Designing a minibinder against a Bacteroidales helix-turn-helix protein

The target is a helix-turn-helix domain-containing protein from Bacteroidales, possibly one domain of it: MKSKELKQLFSRQRKLMKAALVINEKLSEIQQEINSLMLRQINSSAPKTSSDKDLMTEKEVCNWIGKSKATLYRMRTYHNFPHSKIPGQKAIIYSRKDIEAYIKANQANRNL

The starting design, an 85-residue minibinder, is the first template: GRRRRRRRRRRRRLLRLLRSLSRIARSFLRQAYAFRDELERFAARGDDDDDDDAEVRKALRTTDGFIDALENFLRAAKSQMRRIA

The predicted pose of the binder on its target:
């Protein structure tokens, strides 16, 4: 009796898991389209070479991931967000590949 | 011009998609809350053996994870909608 009831509950849980995965995949697709839309607005004035090259400025990262500079500061200071400092420069430079890996890892861990 | 009209059309399409996904996510969130309530009632019956209790507690933790994922989705979708509004 209870074993059958539990099996039915677990089947429903599996459906909820699939729904959550599908929804997050769709959000990721939409985020990519939004990033493309925002980059094309920026790329009428921002260089395509920045998008073709791996390196990004803080402003480009903020626009790309949809976060404020303050939020990005907290992410790199407290949440291990990937970044690099160039010797002799105050500006922080970011790697597109590293950020994509970070975002994928945090989506798997429920972080947005 | 024409490029500006295409960007506005794409933005409106993306907004509609985000709104649609948000409605779907809220529906699943309601289902997840209802499922969690059912699991809690099942656990509260108190006549299950220890193996069943362990499976129900595991299911509760997993369901809380799904609820958190859906709530985070809704928060992120709202943020993206504000970004492109």
């Amino acid at each position: 009796m209870k074993s059958k009831e539990l099996k039915q509950l677990f089947s429903r849980q599996r459906k909820l898991m699939k729904a959550a995965l599908v929804i997050n995949e769709k959000l990721s697709e939409i985020q990519q389209e939004i990033n493309s839309l925002m980059l094309r607005q920026i790329n009428s004035s921002a260089p395509k070479t920045s998008s073709d090259k791996d390196l990004m400025t803080e402003k480009e990262v903020c626009n790309w991931i949809g976060k404020s500079k303050a939020t990005l500061y907290r992410m790199r200071t407290y949440h291990n967000f990937p970044h690099s400092k160039i010797p002799g420069q105050k500006a922080i430079i970011y790697s597109r590949k590293d950020i994509e890996a970070y975002i994928k890892a945090n989506q798997a861990n429920r972080n947005l | 011009g024409r490029r500006r009209r295409r960007r506005r059309r794409r933005r409106r399409r993306l907004l509609r998609l985000l709104r649609s996904l948000s409605r779907i996510a809220r529906s699943f969130l309601r289902q997840a809350y209802a499922f969690r309530d059912e699991l809690e009632r099942f656990a509260a019956r108190g006549d299950d053996d220890d193996d069943d209790d362990a499976e129900v507690r595991k299911a509760l933790r997993t369901t809380d994870g799904f609820i958190d994922a859906l709530e985070n989705f809704l928060r992120a979708a709202k943020s993206q909608m504000r970004r492109i509004a």

The site runs along a helical stretch of the target, from Lys2 to about Ser44. Hydrophobic target residues such as Leu6, Leu9, Phe10, Leu16, Ile23, Ile30 and Ile34 alternate with polar and charged ones such as Arg12, Gln13, Glu33 and Arg40. The binder lays two helices, joined by a loop, along this surface. All structures and binding outcomes here are computed, not measured. Each trial makes substitutions in the template, the best design so far, and is compared with it.

Trial 1. What does R7Q/L14N do?

Prediction: It diminishes binding. In the template, binder Arg7 lies against target Leu37 and Gln41, and binder Leu14 against target Glu33 and Ile34. The variant cannot be placed reliably. Putting a polar asparagine in a hydrophobic contact is a plausible cost, though the substitutions are not separated.

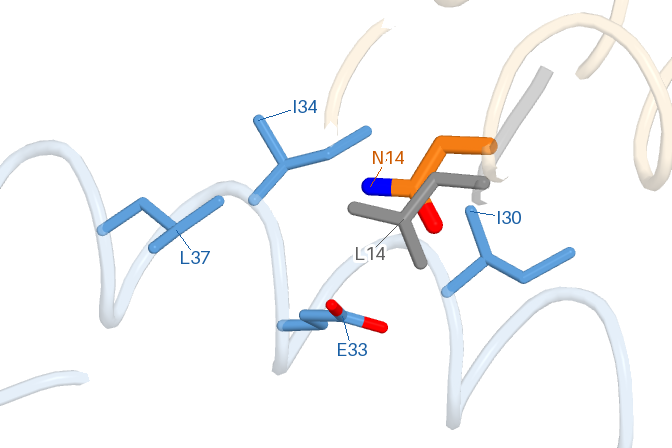
L14N beside target Ile30, Glu33, Ile34 and Leu37, with the old side chain gray, the new one orange and target residues blue, as in all close-ups. The close-ups each come from a single predicted structure, whose polar contacts are dashed; a bond that most other predictions lack is treated as absent in the text.

Trial 2. How does R10E/N72R fare?

Prediction: Binding stays about the same. Binder Glu10 replaces a like-charge encounter with target Arg40 by a salt bridge, while position 72 has no lasting target contact as either residue. Contacts with target Gln13, Gln31 and Asn35 are lost elsewhere, perhaps offsetting the better charge match.

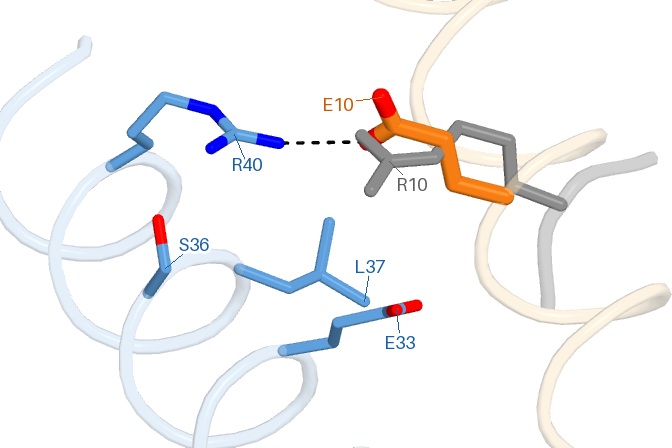
R10E with target Glu33, Ser36, Leu37 and Arg40.

Trial 3. What follows from R11H/D48Q?

Prediction: The pair diminishes binding. Binder Arg11 only grazes target Leu37, and Asp48, in the binder's loop, only grazes target Lys2. The variant has no dependable binding position, and such faint original contacts do not explain why.

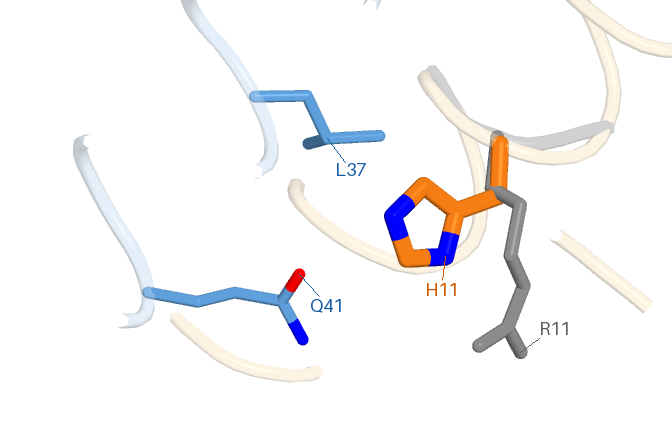
R11H, with the variant laid onto the template's pose, near target Leu37 and Gln41.

Trial 4. Does R36K/N72R make a difference?

Prediction: Binding is essentially unchanged. Neither binder position holds a steady contact with the target, before or after. A salt bridge from binder Asp47 to target Lys2 disappears without apparent cost.

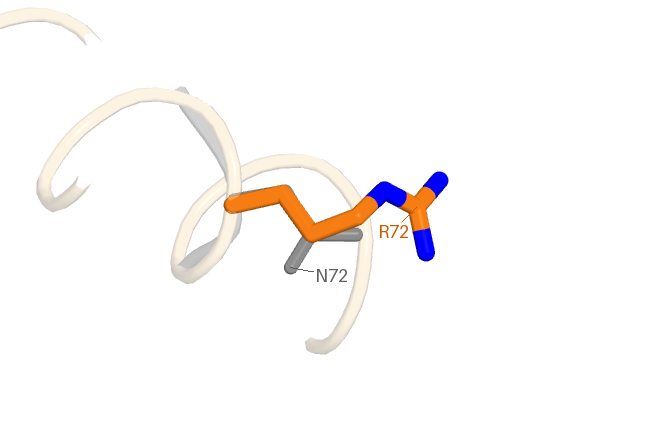
N72R, with the old binder laid onto the new pose and no target residue close enough to draw.

Trial 5. What is the effect of R7K/L17F?

Prediction: Binding diminishes, and the modelled complex becomes uncertain. Lysine keeps the charge of binder Arg7 but lacks its broad, flat tip, while phenylalanine brings a rigid ring where binder Leu17 meets target Ile30. Either could disturb the fit.

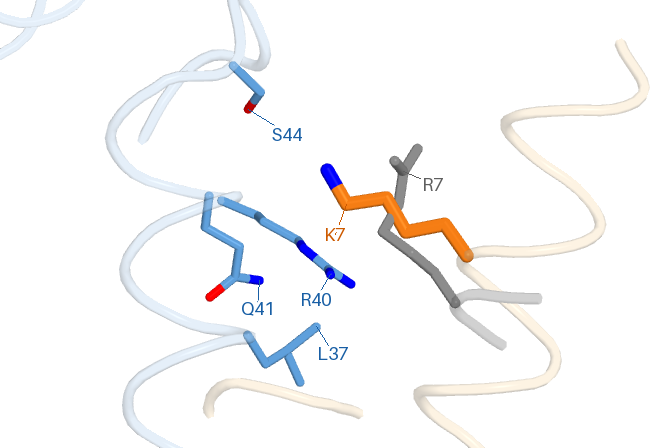
R7K among target Leu37, Arg40, Gln41 and Ser44.

Trial 6. How does D48L/Q80N compare?

Prediction: It leaves binding about level. Binder position 48 still just brushes target Lys2. The shorter Asn80 keeps the binder's contact with target Ile34 and hydrogen-bonds to target Gln31, where glutamine simply packed. Elsewhere, the bond from binder Arg83 to target Asn35 goes, so the interface seems to trade one polar contact for another.

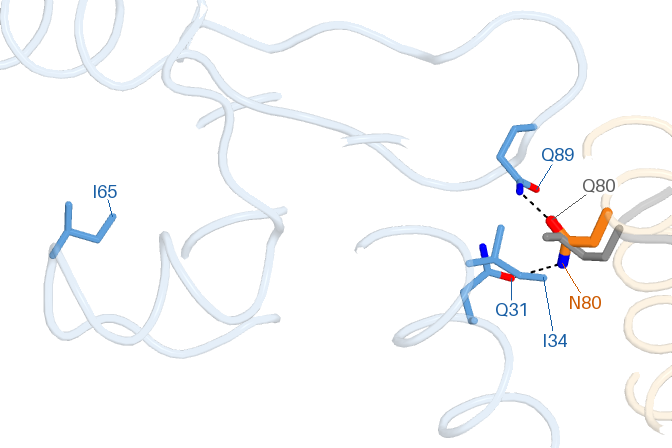
Q80N with target Gln31, Ile34, Ile65 and Gln89.

Trial 7. What happens with R7K/R83H?

Prediction: These substitutions diminish binding and leave no trustworthy pose. Histidine may be too short to reproduce the hydrogen bond from binder Arg83 to target Asn35, but trials 2 and 6 lose that bond harmlessly. Suspicion therefore falls on R7K, shared with trial 5, although it is not tested alone.

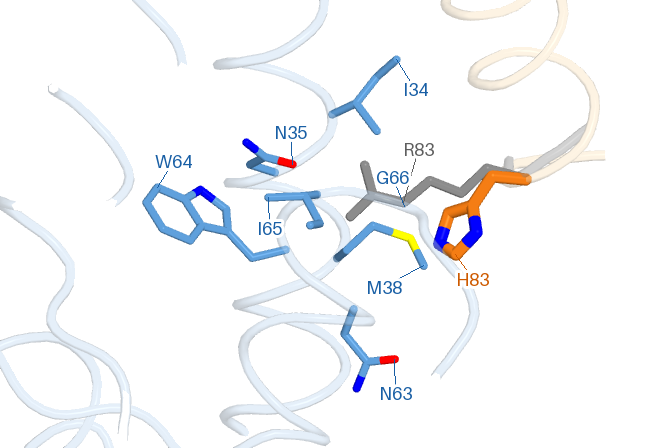
R83H, with the variant laid onto the template's pose, near target residues including Ile34, Asn35 and Met38.

Trial 8. What does F66L/N72R bring?

Prediction: It boosts binding. Binder Leu66 keeps the phenylalanine's contacts with target Leu16 and Met17 but no longer reaches target Gln13. New contacts form from binder Leu21 to target Ile23, binder Gln31 to target Leu16, and binder Thr62 to target Met17, suggesting that a smaller side chain lets the helices settle closer. Binder Arg72 stays clear of the target and appears in two neutral trials, so F66L is the likelier cause. Both substitutions enter the template.

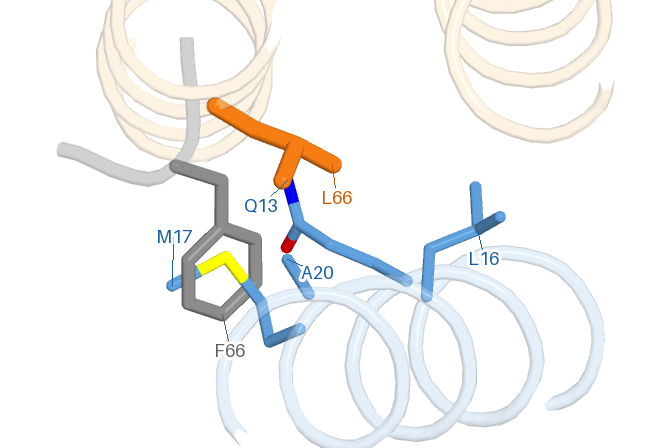
F66L with target Gln13, Leu16, Met17 and Ala20.

Trial 9. How does binding respond to A77G/I84M?

Prediction: It diminishes. Binder Met84 meets target Ile34 as isoleucine does, but Gly77 gives up alanine's light touch on target Leu27. Nearby, binder Phe73 loses target Ile23 and binder Gln80 loses target Gln31. Glycine tends to destabilize helices, which might explain this loosening, though methionine may contribute.

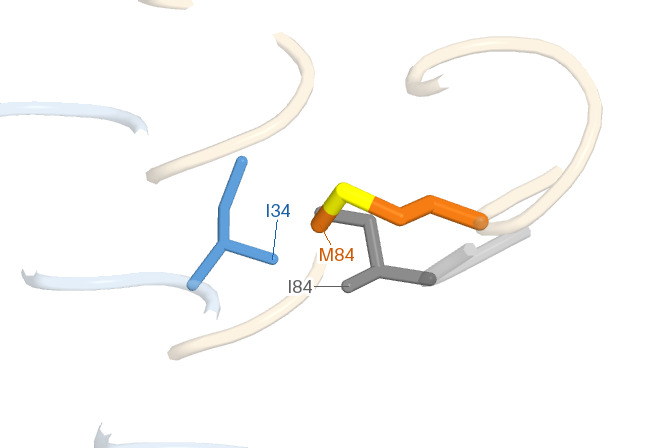
I84M beside target Ile34, with the old binder laid onto the new pose.

Trial 10. What comes of L39Y/I84L?

Prediction: The pair boosts binding greatly. Binder Leu39 scarcely reaches target Leu9, whereas Tyr39 packs against target Leu9, Phe10 and Gln13 and hydrogen-bonds to Gln13. A ring tipped with a hydroxyl suits this mix of greasy and polar neighbours. Binder Phe28 also gains target Leu16 and Ala20, while salt bridges to target Glu5 and Arg12 and a backbone hydrogen bond to target Gln13 are lost. Binder Leu84 just maintains the contact with target Ile34, so the contacts point to tyrosine without isolating it. Both substitutions are carried forward.

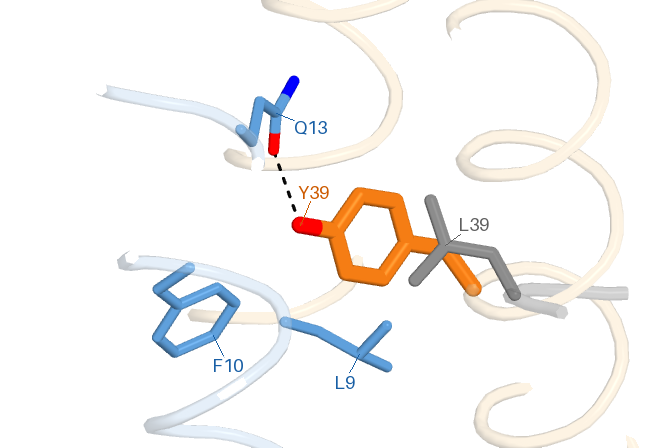
L39Y with target Leu9, Phe10 and Gln13.

Trial 11. What does F28A/Q31E do?

Prediction: Binding diminishes sharply. Binder Phe28 spans target Leu16, Ala19, Ala20 and Ile23, and alanine retains only Leu16. Binder Glu31 stays against target Leu16 and adds a salt bridge to target Arg12, which apparently cannot make up for the lost hydrophobic cover.

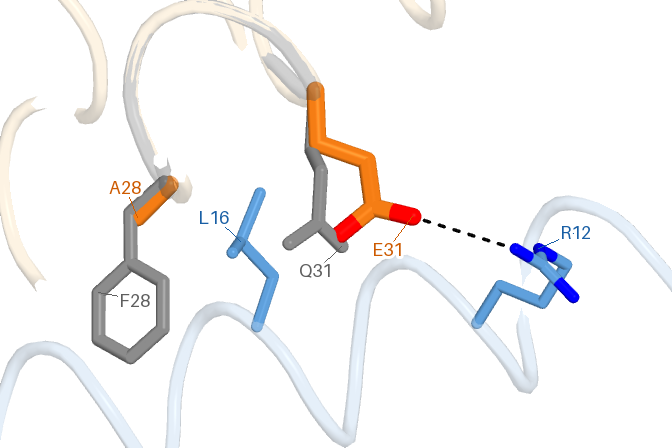
F28A/Q31E with target Arg12 and Leu16, the old binder laid onto the new pose.

Trial 12. How does R11A/F28A fare?

Prediction: It diminishes binding by a wide margin. Binder position 11 moves from no steady contact to a graze of target Leu37, while Ala28 again reaches only target Leu16. As in trial 11, binder Leu21 loses target Leu27. Large losses with different partners strongly implicate F28A, probably because the small target alanines leave a hollow that a ring can fill.

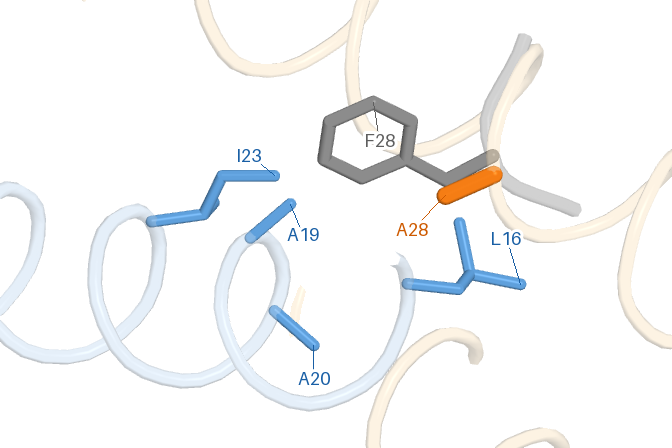
F28A with target Leu16, Ala19, Ala20 and Ile23.

Trial 13. What is the effect of R3F/R7Q?

Prediction: Binding hardly changes. Binder Phe3 loses arginine's hydrogen bond to target Ser44 and only skims that residue and target Arg40. Binder Gln7 keeps target Leu37 but lets go of target Gln41. The lost contacts appear dispensable in this template.

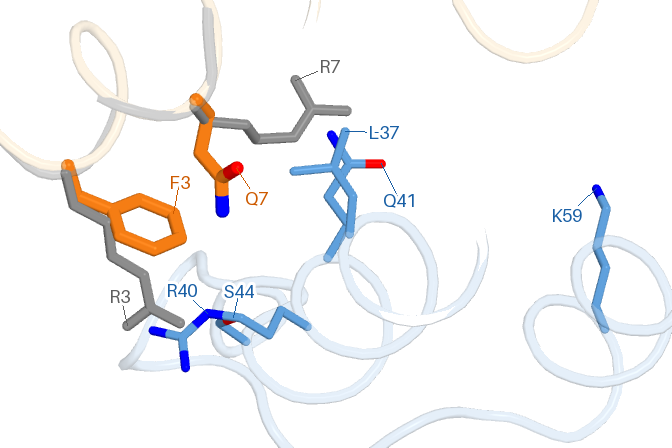
R3F/R7Q with target Leu37, Arg40, Gln41, Ser44 and Lys59.

Trial 14. Does R7Q/M81I alter binding?

Prediction: Not appreciably. Binder Gln7 again holds target Leu37 alone, position 81 has no steady contact either way, and binder Arg45 regains its salt bridge to target Glu5. The tolerance of R7Q makes L14N the stronger suspect in trial 1, although the template has changed since then.

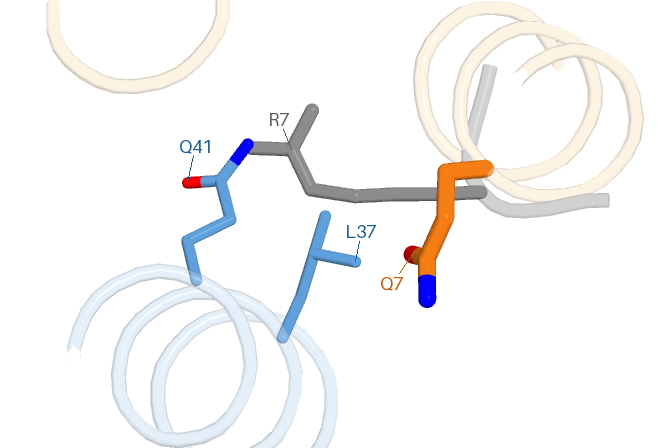
R7Q beside target Leu37 and Gln41.

Trial 15. What follows from F42W/D52Y?

Prediction: Binding holds roughly steady. Binder Trp42 keeps target Glu5 and Leu6 but exchanges target Leu9 for Lys2. Binder Tyr52 keeps aspartate's contact with target Leu6 and adds packing and a hydrogen bond at target Ser3. This end of the site seems to have room for larger rings without rewarding them.

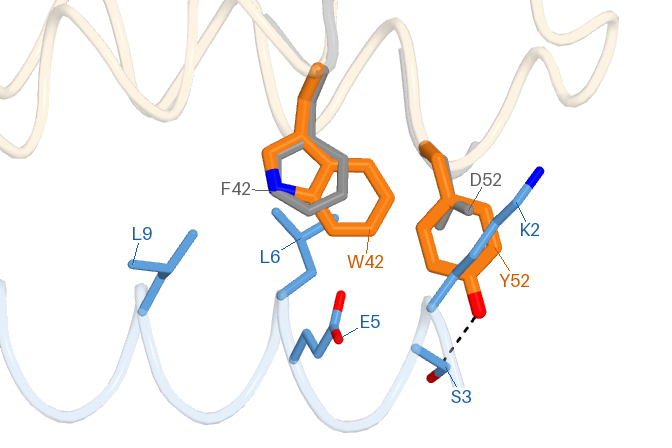
F42W/D52Y with target Lys2, Ser3, Glu5, Leu6 and Leu9, the old binder laid onto the new pose.

Trial 16. How does A25S/L66W compare?

Prediction: It diminishes binding severely. Binder position 25 lightly touches target Ile23 as either residue. Binder Trp66 adds target Gln13 and Ala20 to leucine's contacts with target Leu16 and Met17, but touching more need not mean fitting better. Together with trial 8, this suggests that a bulky ring crowds the spot, though serine's polarity and weaker helix preference may also cost something.

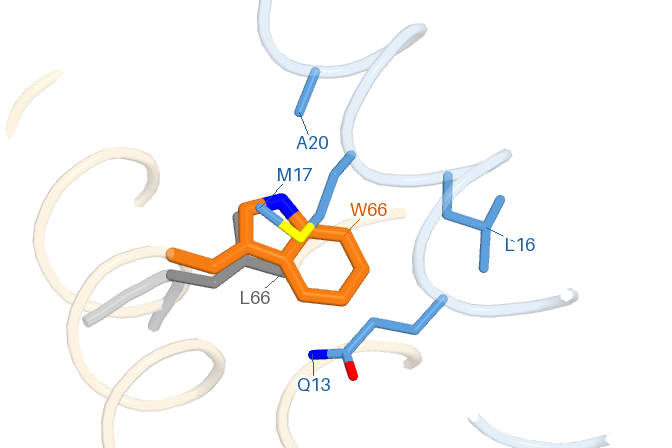
L66W with target Gln13, Leu16, Met17 and Ala20.

Trial 17. What happens with L70A/F73L?

Prediction: Binding is greatly diminished. Binder Ala70 loses leucine's faint contact with target Ala20. Binder Leu73 retains target Leu27 but not Ile23 or Asn24, which phenylalanine also covers. The binder shifts, its Leu21 leaving target Ile23 and Leu27 for Ile30. Shrinking both side chains probably underfills the middle of the interface, and restored salt bridges to target Glu5 and Arg12 do not compensate.

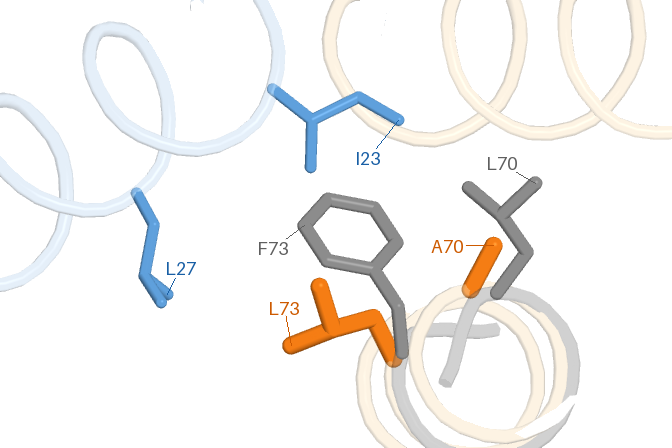
L70A/F73L with target Ile23 and Leu27, the old binder laid onto the new pose.

Trial 18. What does F42Y/L84Y bring?

Prediction: It diminishes binding drastically, and no credible pose emerges. In the template, binder Phe42 rests on target Glu5, Leu6 and Leu9, and binder Leu84 on target Ile34. Since position 42 accepts tryptophan, size alone is an unlikely problem there. A poorly placed hydroxyl at 42 or excess bulk at 84 could be responsible.

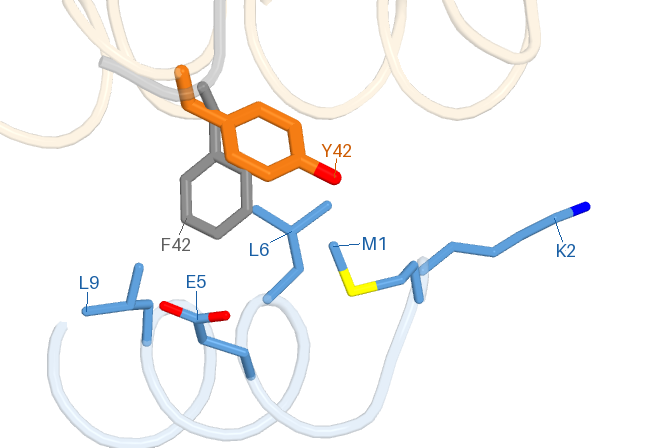
F42Y, with the variant laid onto the template's pose, near target Met1, Lys2, Glu5, Leu6 and Leu9.

Trial 19. How does binding respond to R3Y/R7W?

Prediction: It remains much as before. Binder Tyr3 trades the hydrogen bond to target Ser44 for packing against target Ala46. Binder Trp7 covers target Leu37 and Gln41 as arginine does, suggesting that a positive charge is unnecessary there in this template.

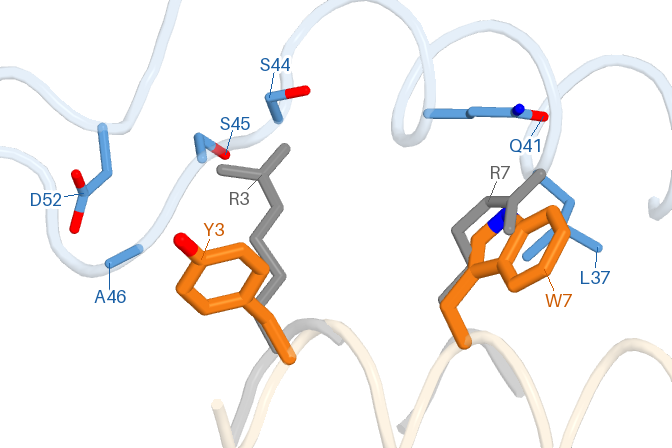
R3Y/R7W with target Leu37, Gln41, Ser44, Ser45, Ala46 and Asp52, the old binder laid onto the new pose.

The best design overall is the template from trial 10, carrying L39Y/F66L/N72R/I84L. It is predicted to bind far better than the starting design, with a confidently modelled interface. Its sequence is: GRRRRRRRRRRRRLLRLLRSLSRIARSFLRQAYAFRDEYERFAARGDDDDDDDAEVRKALRTTDGLIDALERFLRAAKSQMRRLA

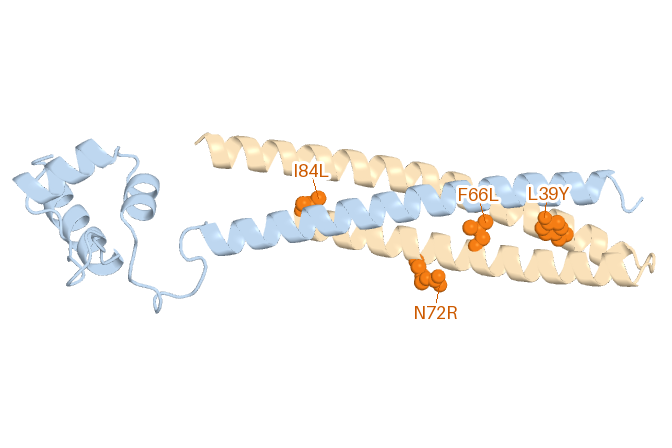
The whole final complex, with the target pale blue, the binder pale orange and the side chains that differ from the start as orange spheres.

The predictions favor well-fitted hydrophobic packing along the target helix. On the binder's first helix, that means a large ring at 28 over target Leu16, Ala19, Ala20 and Ile23, and tyrosine at 39 to pack against target Leu9 and Phe10 while hydrogen-bonding to target Gln13. Phenylalanine or tryptophan serves at binder position 42, beside target Leu6, and the binder's leucines at 14, 17 and 21 are best kept along target Ile23 to Ile30.

On the second helix, the predictions favor a medium-sized leucine at 66 against target Leu16 and Met17, and phenylalanine at 73 across target Ile23, Asn24 and Leu27, with binder Leu70 retained nearby. An aliphatic side chain such as leucine suits binder position 84, on target Ile34.

The clearest things to avoid in the binder are shrinking Phe28, shrinking Leu70 and Phe73 together, and adding bulk at 66. Lysine at 7, asparagine at 14, glycine at 77 and tyrosine at 42 or 84 are also suspect, though each is seen only alongside another substitution. Extra salt bridges and larger rings at the ends of the site bring no predicted gain in these trials, so the fit from target Leu9 through Leu27 deserves attention first.